The starting design is a 70-residue minibinder that lies against a HEAT repeat protein from Pseudonocardia, touching it through its first, third and fourth helices.

Target: MRIRESEVAAAERLVERLVDRGDDEAVAELRALASRGDAYATEVLVAMSDPQTAEAVRARAHKGDRHAQDLVVEWLIDPGDPEAVPELRTYAEAGNGYAEEQLVRLLFHQGDEQAATELRARAEAGNSYAAILLVRLLFERGDQASVTELQALADAGDRYASTRLATLLTADRESGADS

Starting binder: NEILRLWFRFRRLIRKKPSVDVAFEVVKDSPYAEDFRDFFDEEIEFSPSPPDEEFLTRLFRRFVIRENRQ

This is the structural model for those sequences.
């Protein structure tokens, strides 16, 4: 075990030295390591915004490589990109639970009507994280339609919706007193 | 690249002892300490899982790429 850890550490120091050099030959060697499956070289090239590595990682992710999907989700998804939701959805539908988790987070941050509709659909399908974030979205909106929906969720047994609704109703009763 | 050097240090330390304290120790004397605290607080708020090595590694990667793109 210690010999194996020493060999891993030496391989990682090589990658780090190549990053420090940063010249075209160093990047080419990093790319060669990544193409042979070196995970650390792949990670640092993605962190360096290397477009060839990003393209290769996405290609593997679309072929079902779970590790590549995780790299795309963590390093390459730009939340402002209109393709972010469709790409995350592709991986989530392929069974990548981490991609579904991040999809749900992104939908919550977008918070528009399309996003809320998909959050709702995923909550109804049994995704508990989507259910939590739907309730948070409705709570933050706080308008009459959102309060009505929170009430319906609470009536259906959603305890988080019940708690948030109670908070909103308490805040409304106190608003005239400037609490 | 200073943020990548922090990533390298983070990887070595978290592998030995995956904890929130180690993550903050890595950044505490760097110019990223306050930004990392703000980022961490936001990320933990939305996390469905308690922090383990995988979570901390993914969180730090997100921070690195955000900072590297600034």
């Amino acid at each position: 075990m210690r010999i194996r850890e020493s060999e891993v550490a030496a391989a990682e120091r090589l990658v780090e030295r190549l990053v420090d050099r940063g010249d075209d030959e160093a990047v080419a060697e990093l790319r060669a390591l990544a193409s042979r499956g070196d995970a650390y070289a792949t990670e640092v090239l993605v962190a360096m915004s290397d477009p060839q590595t990003a393209e290769a990682v996405r290609a593997r992710a679309h072929k079902g490589d779970r590790h590549a999907q995780d790299l795309v989700v963590e390093w390459l998804i730009d939340p402002g990109d209109p393709e972010a939701v469709p790409e995350l959805r592709t991986y989530a539908e392929a069974g990548n639970g981490y991609a579904e988790e991040q999809l749900v987070r992104l939908l919550f941050h977008q918070g528009d009507e399309q996003a809320a509709t998909e959050l709702r659909a995923r909550a109804e399908a049994g995704n508990s994280y989507a259910a939590i974030l739907l309730v948070r979205l409705l709570f933050e909106r706080g308008d009459q339609a959102s309060v009505t929906e929170l009430q319906a969720l609470a009536d259906a047994g959603d305890r988080y919706a019940s708690t948030r609704l109670a908070t909103l109703l308490t805040a409304d009763r106190e608003s005239g007193a400037d609490s | 690249n200073e943020i990548l050097r922090l990533w390298f240090r983070f990887r070595r330390l978290i592998r030995k002892k995956p904890s929130v304290d180690v993550a903050f120790e890595v950044v505490k004397d760097s110019p990223y300490a306050e930004d990392f605290r703000d980022f961490f607080d936001e990320e933990i708020e939305f996390s469905p899982s308690p922090p383990d090595e995988e979570f901390l590694t993914r969180l730090f990667r997100r921070f690195v790429i955000r900072e590297n793109r600034q």

All structures here are computed, and each change in binding is a prediction that no measurement has confirmed. The binder's helix 1 sets F8 into a partly nonpolar patch, amid arginines that pair with target acids. Helix 3 rests F46 on the target's F108, L133 and R136, while helix 4 runs past the target's D70, E74 and W75. Each design edits the best binder so far, called the template, and is compared with it.

The L4E, R11Q, N68I variant is predicted to lose affinity. In the template, R11 forms salt bridges with the target's E12 and E43, and N68 hydrogen-bonds to the backbone of target A47. The variant has no reliable pose, but the edits remove that charge and that polar side chain, and put an acid near the target's nonpolar V19 and M48.

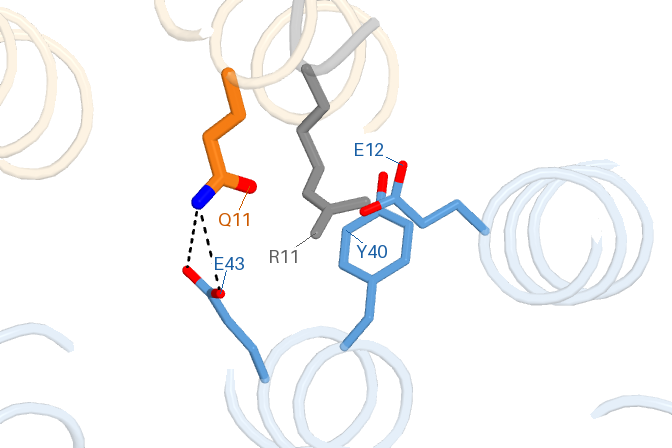
R11Q with target E12, Y40 and E43; in close-ups, old side chains are gray, new ones orange and target residues blue. Each close-up shows one of several predicted models, with close polar atoms joined by dashes; the text counts only contacts that most of the models share.

The expected consequence of F8W with R58L is weakened binding. F8 sits against target E16, V19, Y40 and V44, where tryptophan may be too bulky, and leucine cannot keep R58's salt bridge to target D70. The model cannot place this variant confidently.

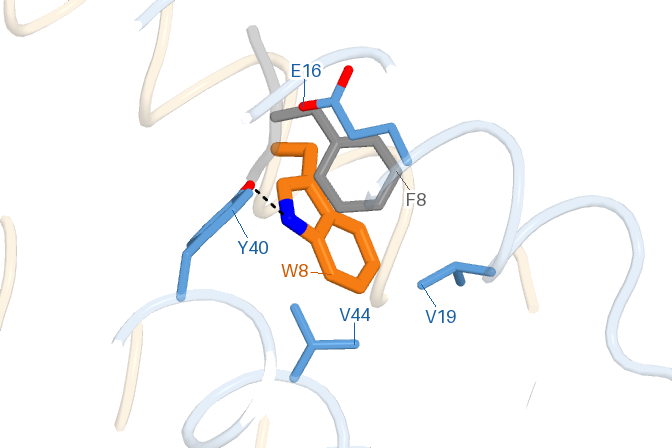
F8W with target E16, V19, Y40 and V44.

For F8W, E45R and L59E, the computed binding verdict is worsened, again without a dependable pose. L59 has no lasting target contact, while E45R reverses a charge paired with target R136. The recurrence of F8W casts suspicion on tryptophan without isolating its effect.

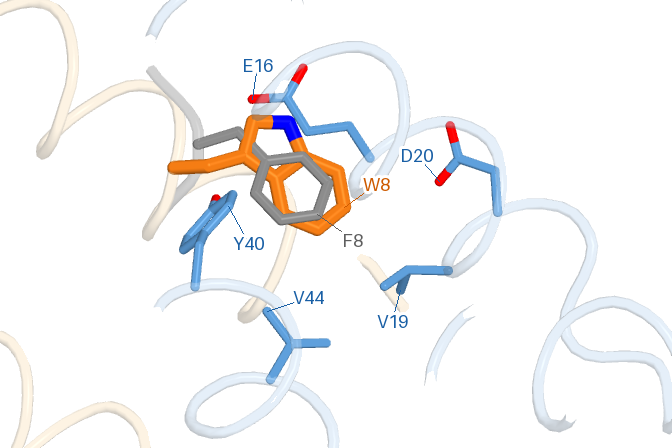
F8W with target E16, V19, D20, Y40 and V44.

With F8P and E43F, the predicted binding outlook is neutral. Proline keeps contact with target E16 and V19 but not Y40 or V44, and binder position 43 loses its salt bridge to target R105. New packing by the binder's L4 and W7 may compensate.

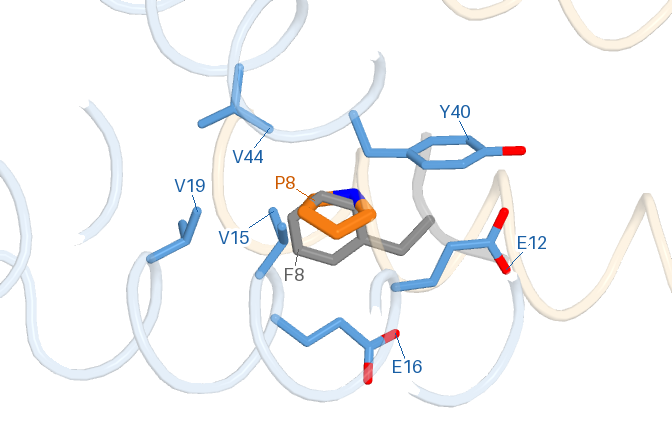
F8P with target E12, V15, E16, V19, Y40 and V44.

In this model, R15A, R58E and R62L appear to leave the binder worse at binding, with its position uncertain. The replaced arginines pair with target E12, pair with target D70 and hydrogen-bond to target Q102, respectively. Stripping positive charge from a binder facing so many acids is a plausible cause.

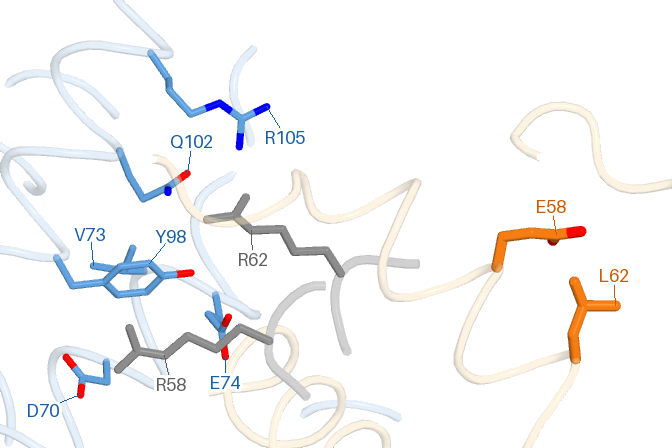
R62L and R58E, laid onto the template's pose, with target D70, V73, E74, Y98, Q102 and R105.

One would expect the E42V, P48Y variant to bind about as tightly as the template. Neither side chain at binder position 42 engages the target. In the binder's loop, tyrosine trades proline's glancing contact with target Y129 for packing on I132, to no evident gain.

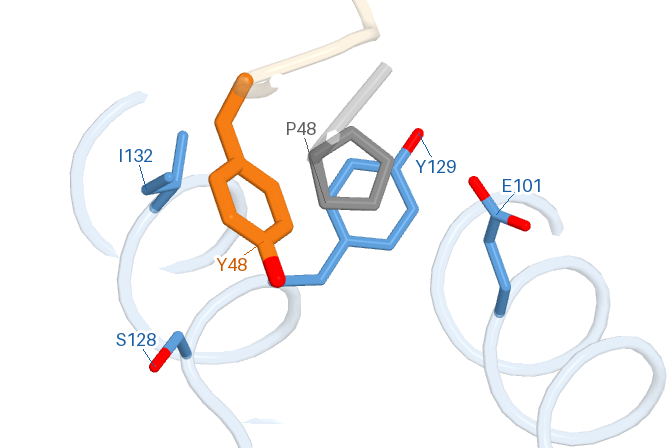
P48Y with target E101, S128, Y129 and I132.

The W7Y, F46D, R58F variant is predicted to roughly keep the template's affinity. D46 gives up the aromatic packing and only grazes target R136, while F58 loses the bridge to target D70. Y7 now rests on target W75 and the binder's R69 pairs with target D78, but the contacts do not fully explain this tolerance.

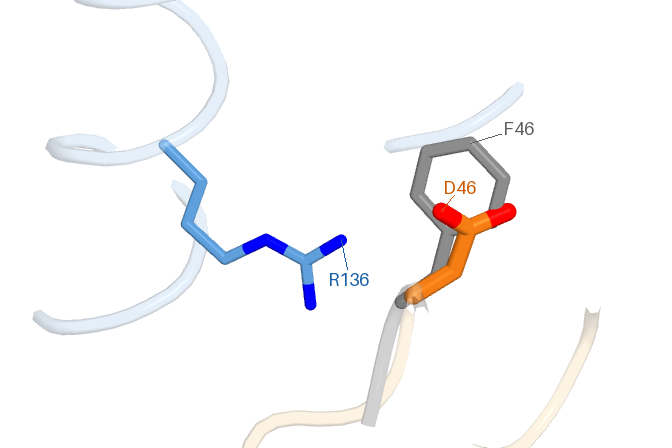
F46D with target R136, the old binder laid onto the new pose.

The modelled consequence of R11Y, S47K and R62V is weakened binding, and no trustworthy pose emerges. S47 has no steady partner, so the likelier costs are R11's salt bridges and R62's hydrogen bond. Tyrosine might still stack on target Y40, but offers no charge to the neighbouring acids.

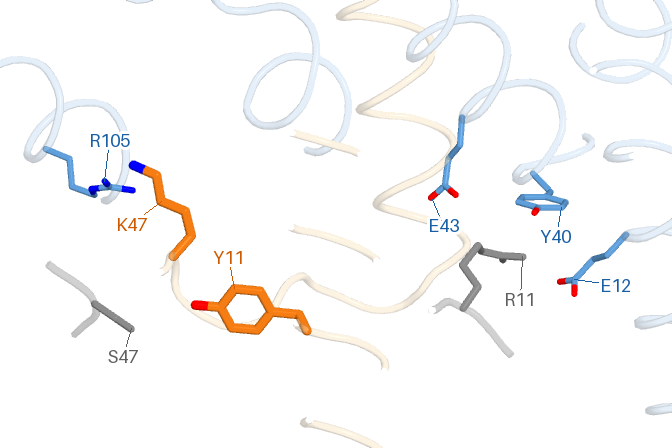
R11Y and S47K, laid onto the template's pose, with target E12, Y40, E43 and R105.

For I65R with E67M, the computed binding verdict is greatly improved. I65 packs only on target W75, whereas the longer arginine also reaches V46 and A47 and brings positive charge to an acidic neighbourhood. Position 67 makes no steady contact before or after, which points to R65, although the edits are not separated. Elsewhere, the binder's L4 settles onto target V19 and M48, and its R62 onto target E74. This design becomes the template.

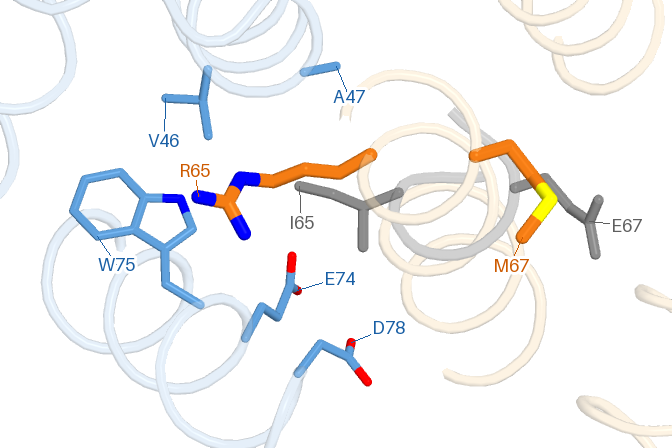
I65R and E67M with target V46, A47, E74, W75 and D78.

With L4F, F8H and E45K, the predicted binding outlook is positive. The larger F4 keeps leucine's contacts with target V19 and M48 and adds A47. H8 preserves ring packing on target E16, V19 and Y40 and adds a hydrogen bond to Y40, which phenylalanine's ring cannot form. K45 exchanges the salt bridge to target R136 for a backbone hydrogen bond. The edits share the credit, and all are carried into the new template.

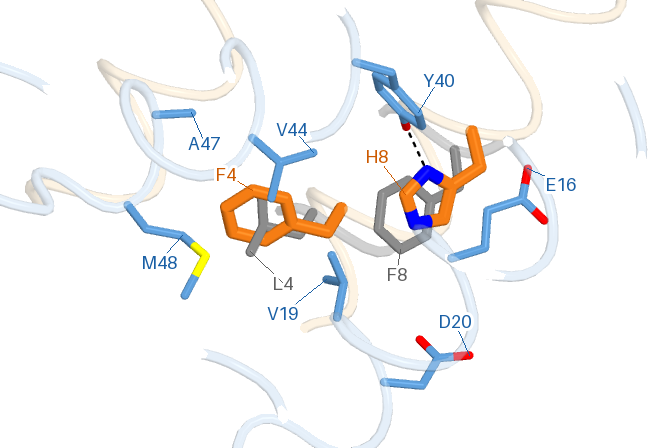
F8H and L4F with target E16, V19, D20, Y40, V44, A47 and M48.

In this model, R11L, R12E and R58N appear to leave the binder far worse at binding. L11 still packs on target Y40, but the salt bridges to target E12, E43, E16 and D70 disappear, as does H8's hydrogen bond. Nonpolar contact seems a poor substitute for these charge pairs.

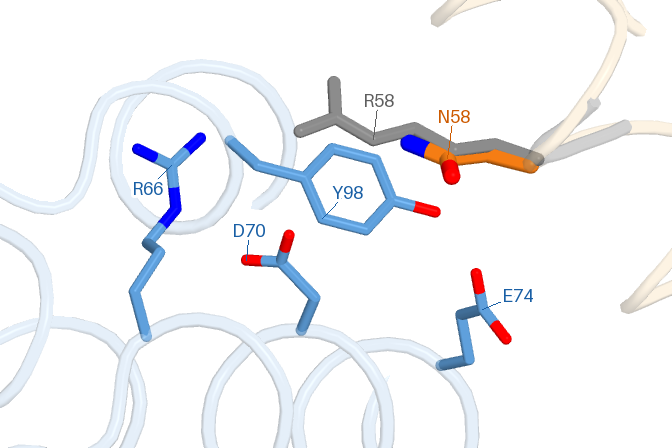
R58N with target R66, D70, E74 and Y98.

One would expect the R62Y, R69N variant to bind much more weakly. In the template, R62 lies along target E74 and I77, and R69 hydrogen-bonds to the backbone of target D78. Neither replacement has arginine's flexible reach or charge, though without a credible pose this explanation is tentative.

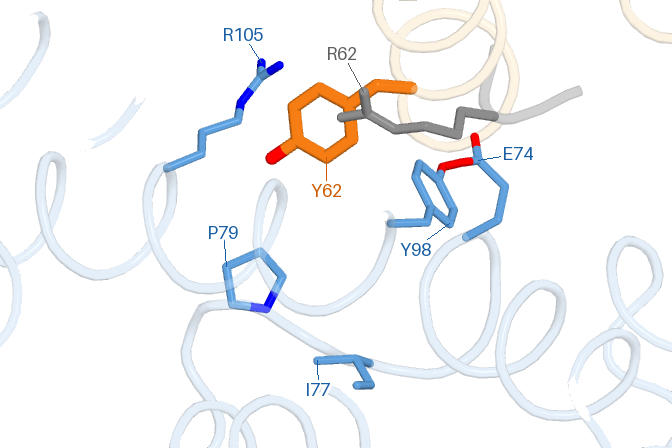
R62Y with target E74, I77, P79, Y98 and R105.

The R61A, R65W variant is predicted to lose much of the template's affinity. Alanine forfeits R61's salt bridges to target E43 and E74. W65 packs on target W75 and P79 and hydrogen-bonds to the W75 backbone, but abandons R65's packing on A47 and its bond to the D78 backbone. The added aromatic surface apparently cannot repay these losses.

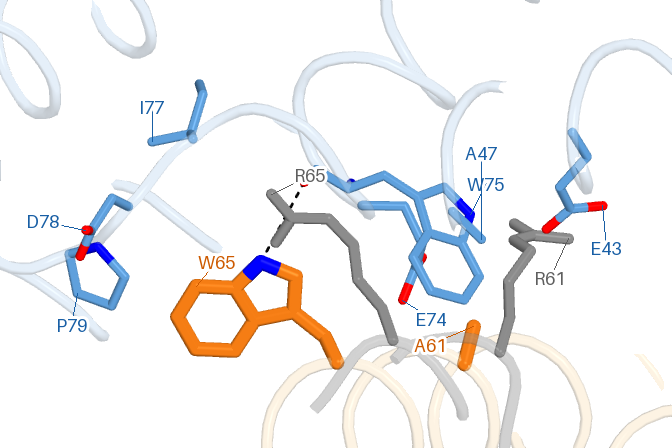
R65W and R61A with target E43, A47, E74, W75, I77, D78 and P79.

The expected consequence of R58K with R65N is weakened binding. Lysine keeps the bridge to target D70 but not the packing on Y98. The shorter N65 still touches target W75 and bonds to the E74 backbone, yet no longer reaches A47 or D78, suggesting that length matters here.

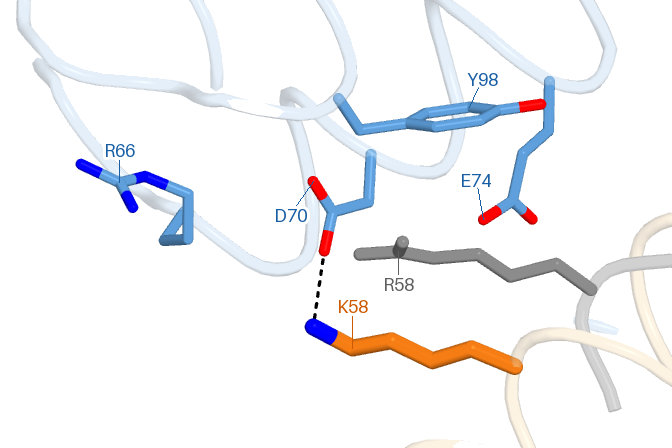
R58K with target R66, D70, E74 and Y98.

For R62H with R69K, the computed binding verdict is much worsened. H62 gains hydrogen bonds to target E74 and Y98 but leaves I77, while K69 only brushes target D78. The binder's F46 and P48 also lose some packing, so the cost may extend beyond the edited sites.

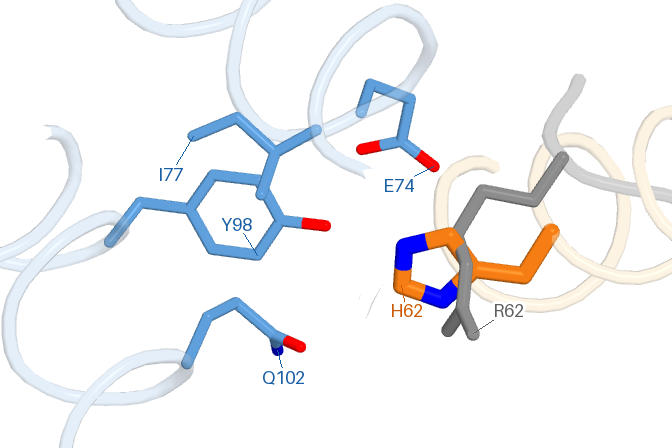
R62H with target E74, I77, Y98 and Q102.

With R12L, F46W and R58Y, the predicted binding outlook is strongly negative, and the pose is unresolved. The edits remove arginines that pair with target E16 and D70, and enlarge a ring nestled among target R105, F108, H109 and R136. Their separate effects cannot be distinguished.

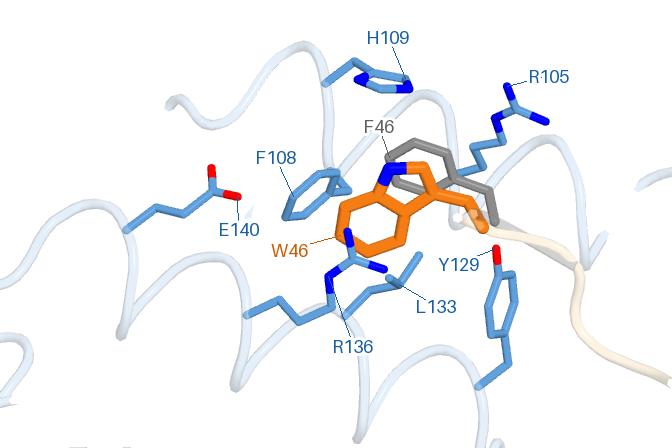
F46W, laid onto the template's pose, with target R105, F108, H109, Y129, L133, R136 and E140.

The best design overall carries L4F, F8H, E45K, I65R and E67M. It has a confidently modelled interface and is predicted to bind far better than the starting design.

Final binder: NEIFRLWHRFRRLIRKKPSVDVAFEVVKDSPYAEDFRDFFDEEIKFSPSPPDEEFLTRLFRRFVRRMNRQ

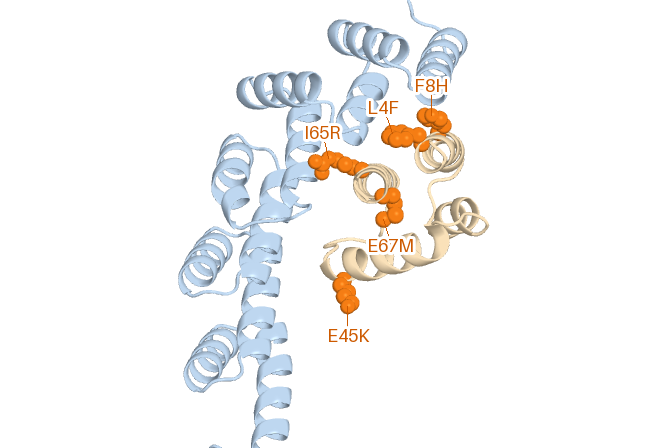
The final complex, with the target pale blue, the binder pale orange and side chains that differ from the start as orange spheres.

For this target, the predictions favor a binder whose arginines meet the acidic surface and also pack against it. On helix 1, these are R5, R11, R12 and R15, facing target D20, E12, E43 and E16. On helix 4, R61 bridges target E43 and E74, R62 lies along target E74 and I77, R65 spans target A47, W75 and D78, and R69 reaches the target D78 backbone. The favored design also places phenylalanine at binder position 4, against target V19, A47 and M48, and a compact, hydrogen-bonding ring at position 8, beside target Y40. F46 and R58 make substantial contacts, although one design replaces both without a predicted loss.

The predictions disfavor tryptophan at binder position 8, replacement of R11 or R12, and shorter or aromatic substitutes for R62 and R65. Even lysine appears an unsafe stand-in for arginine at positions 58 and 69. Because every design combines edits, these preferences are inferred from groups of changes.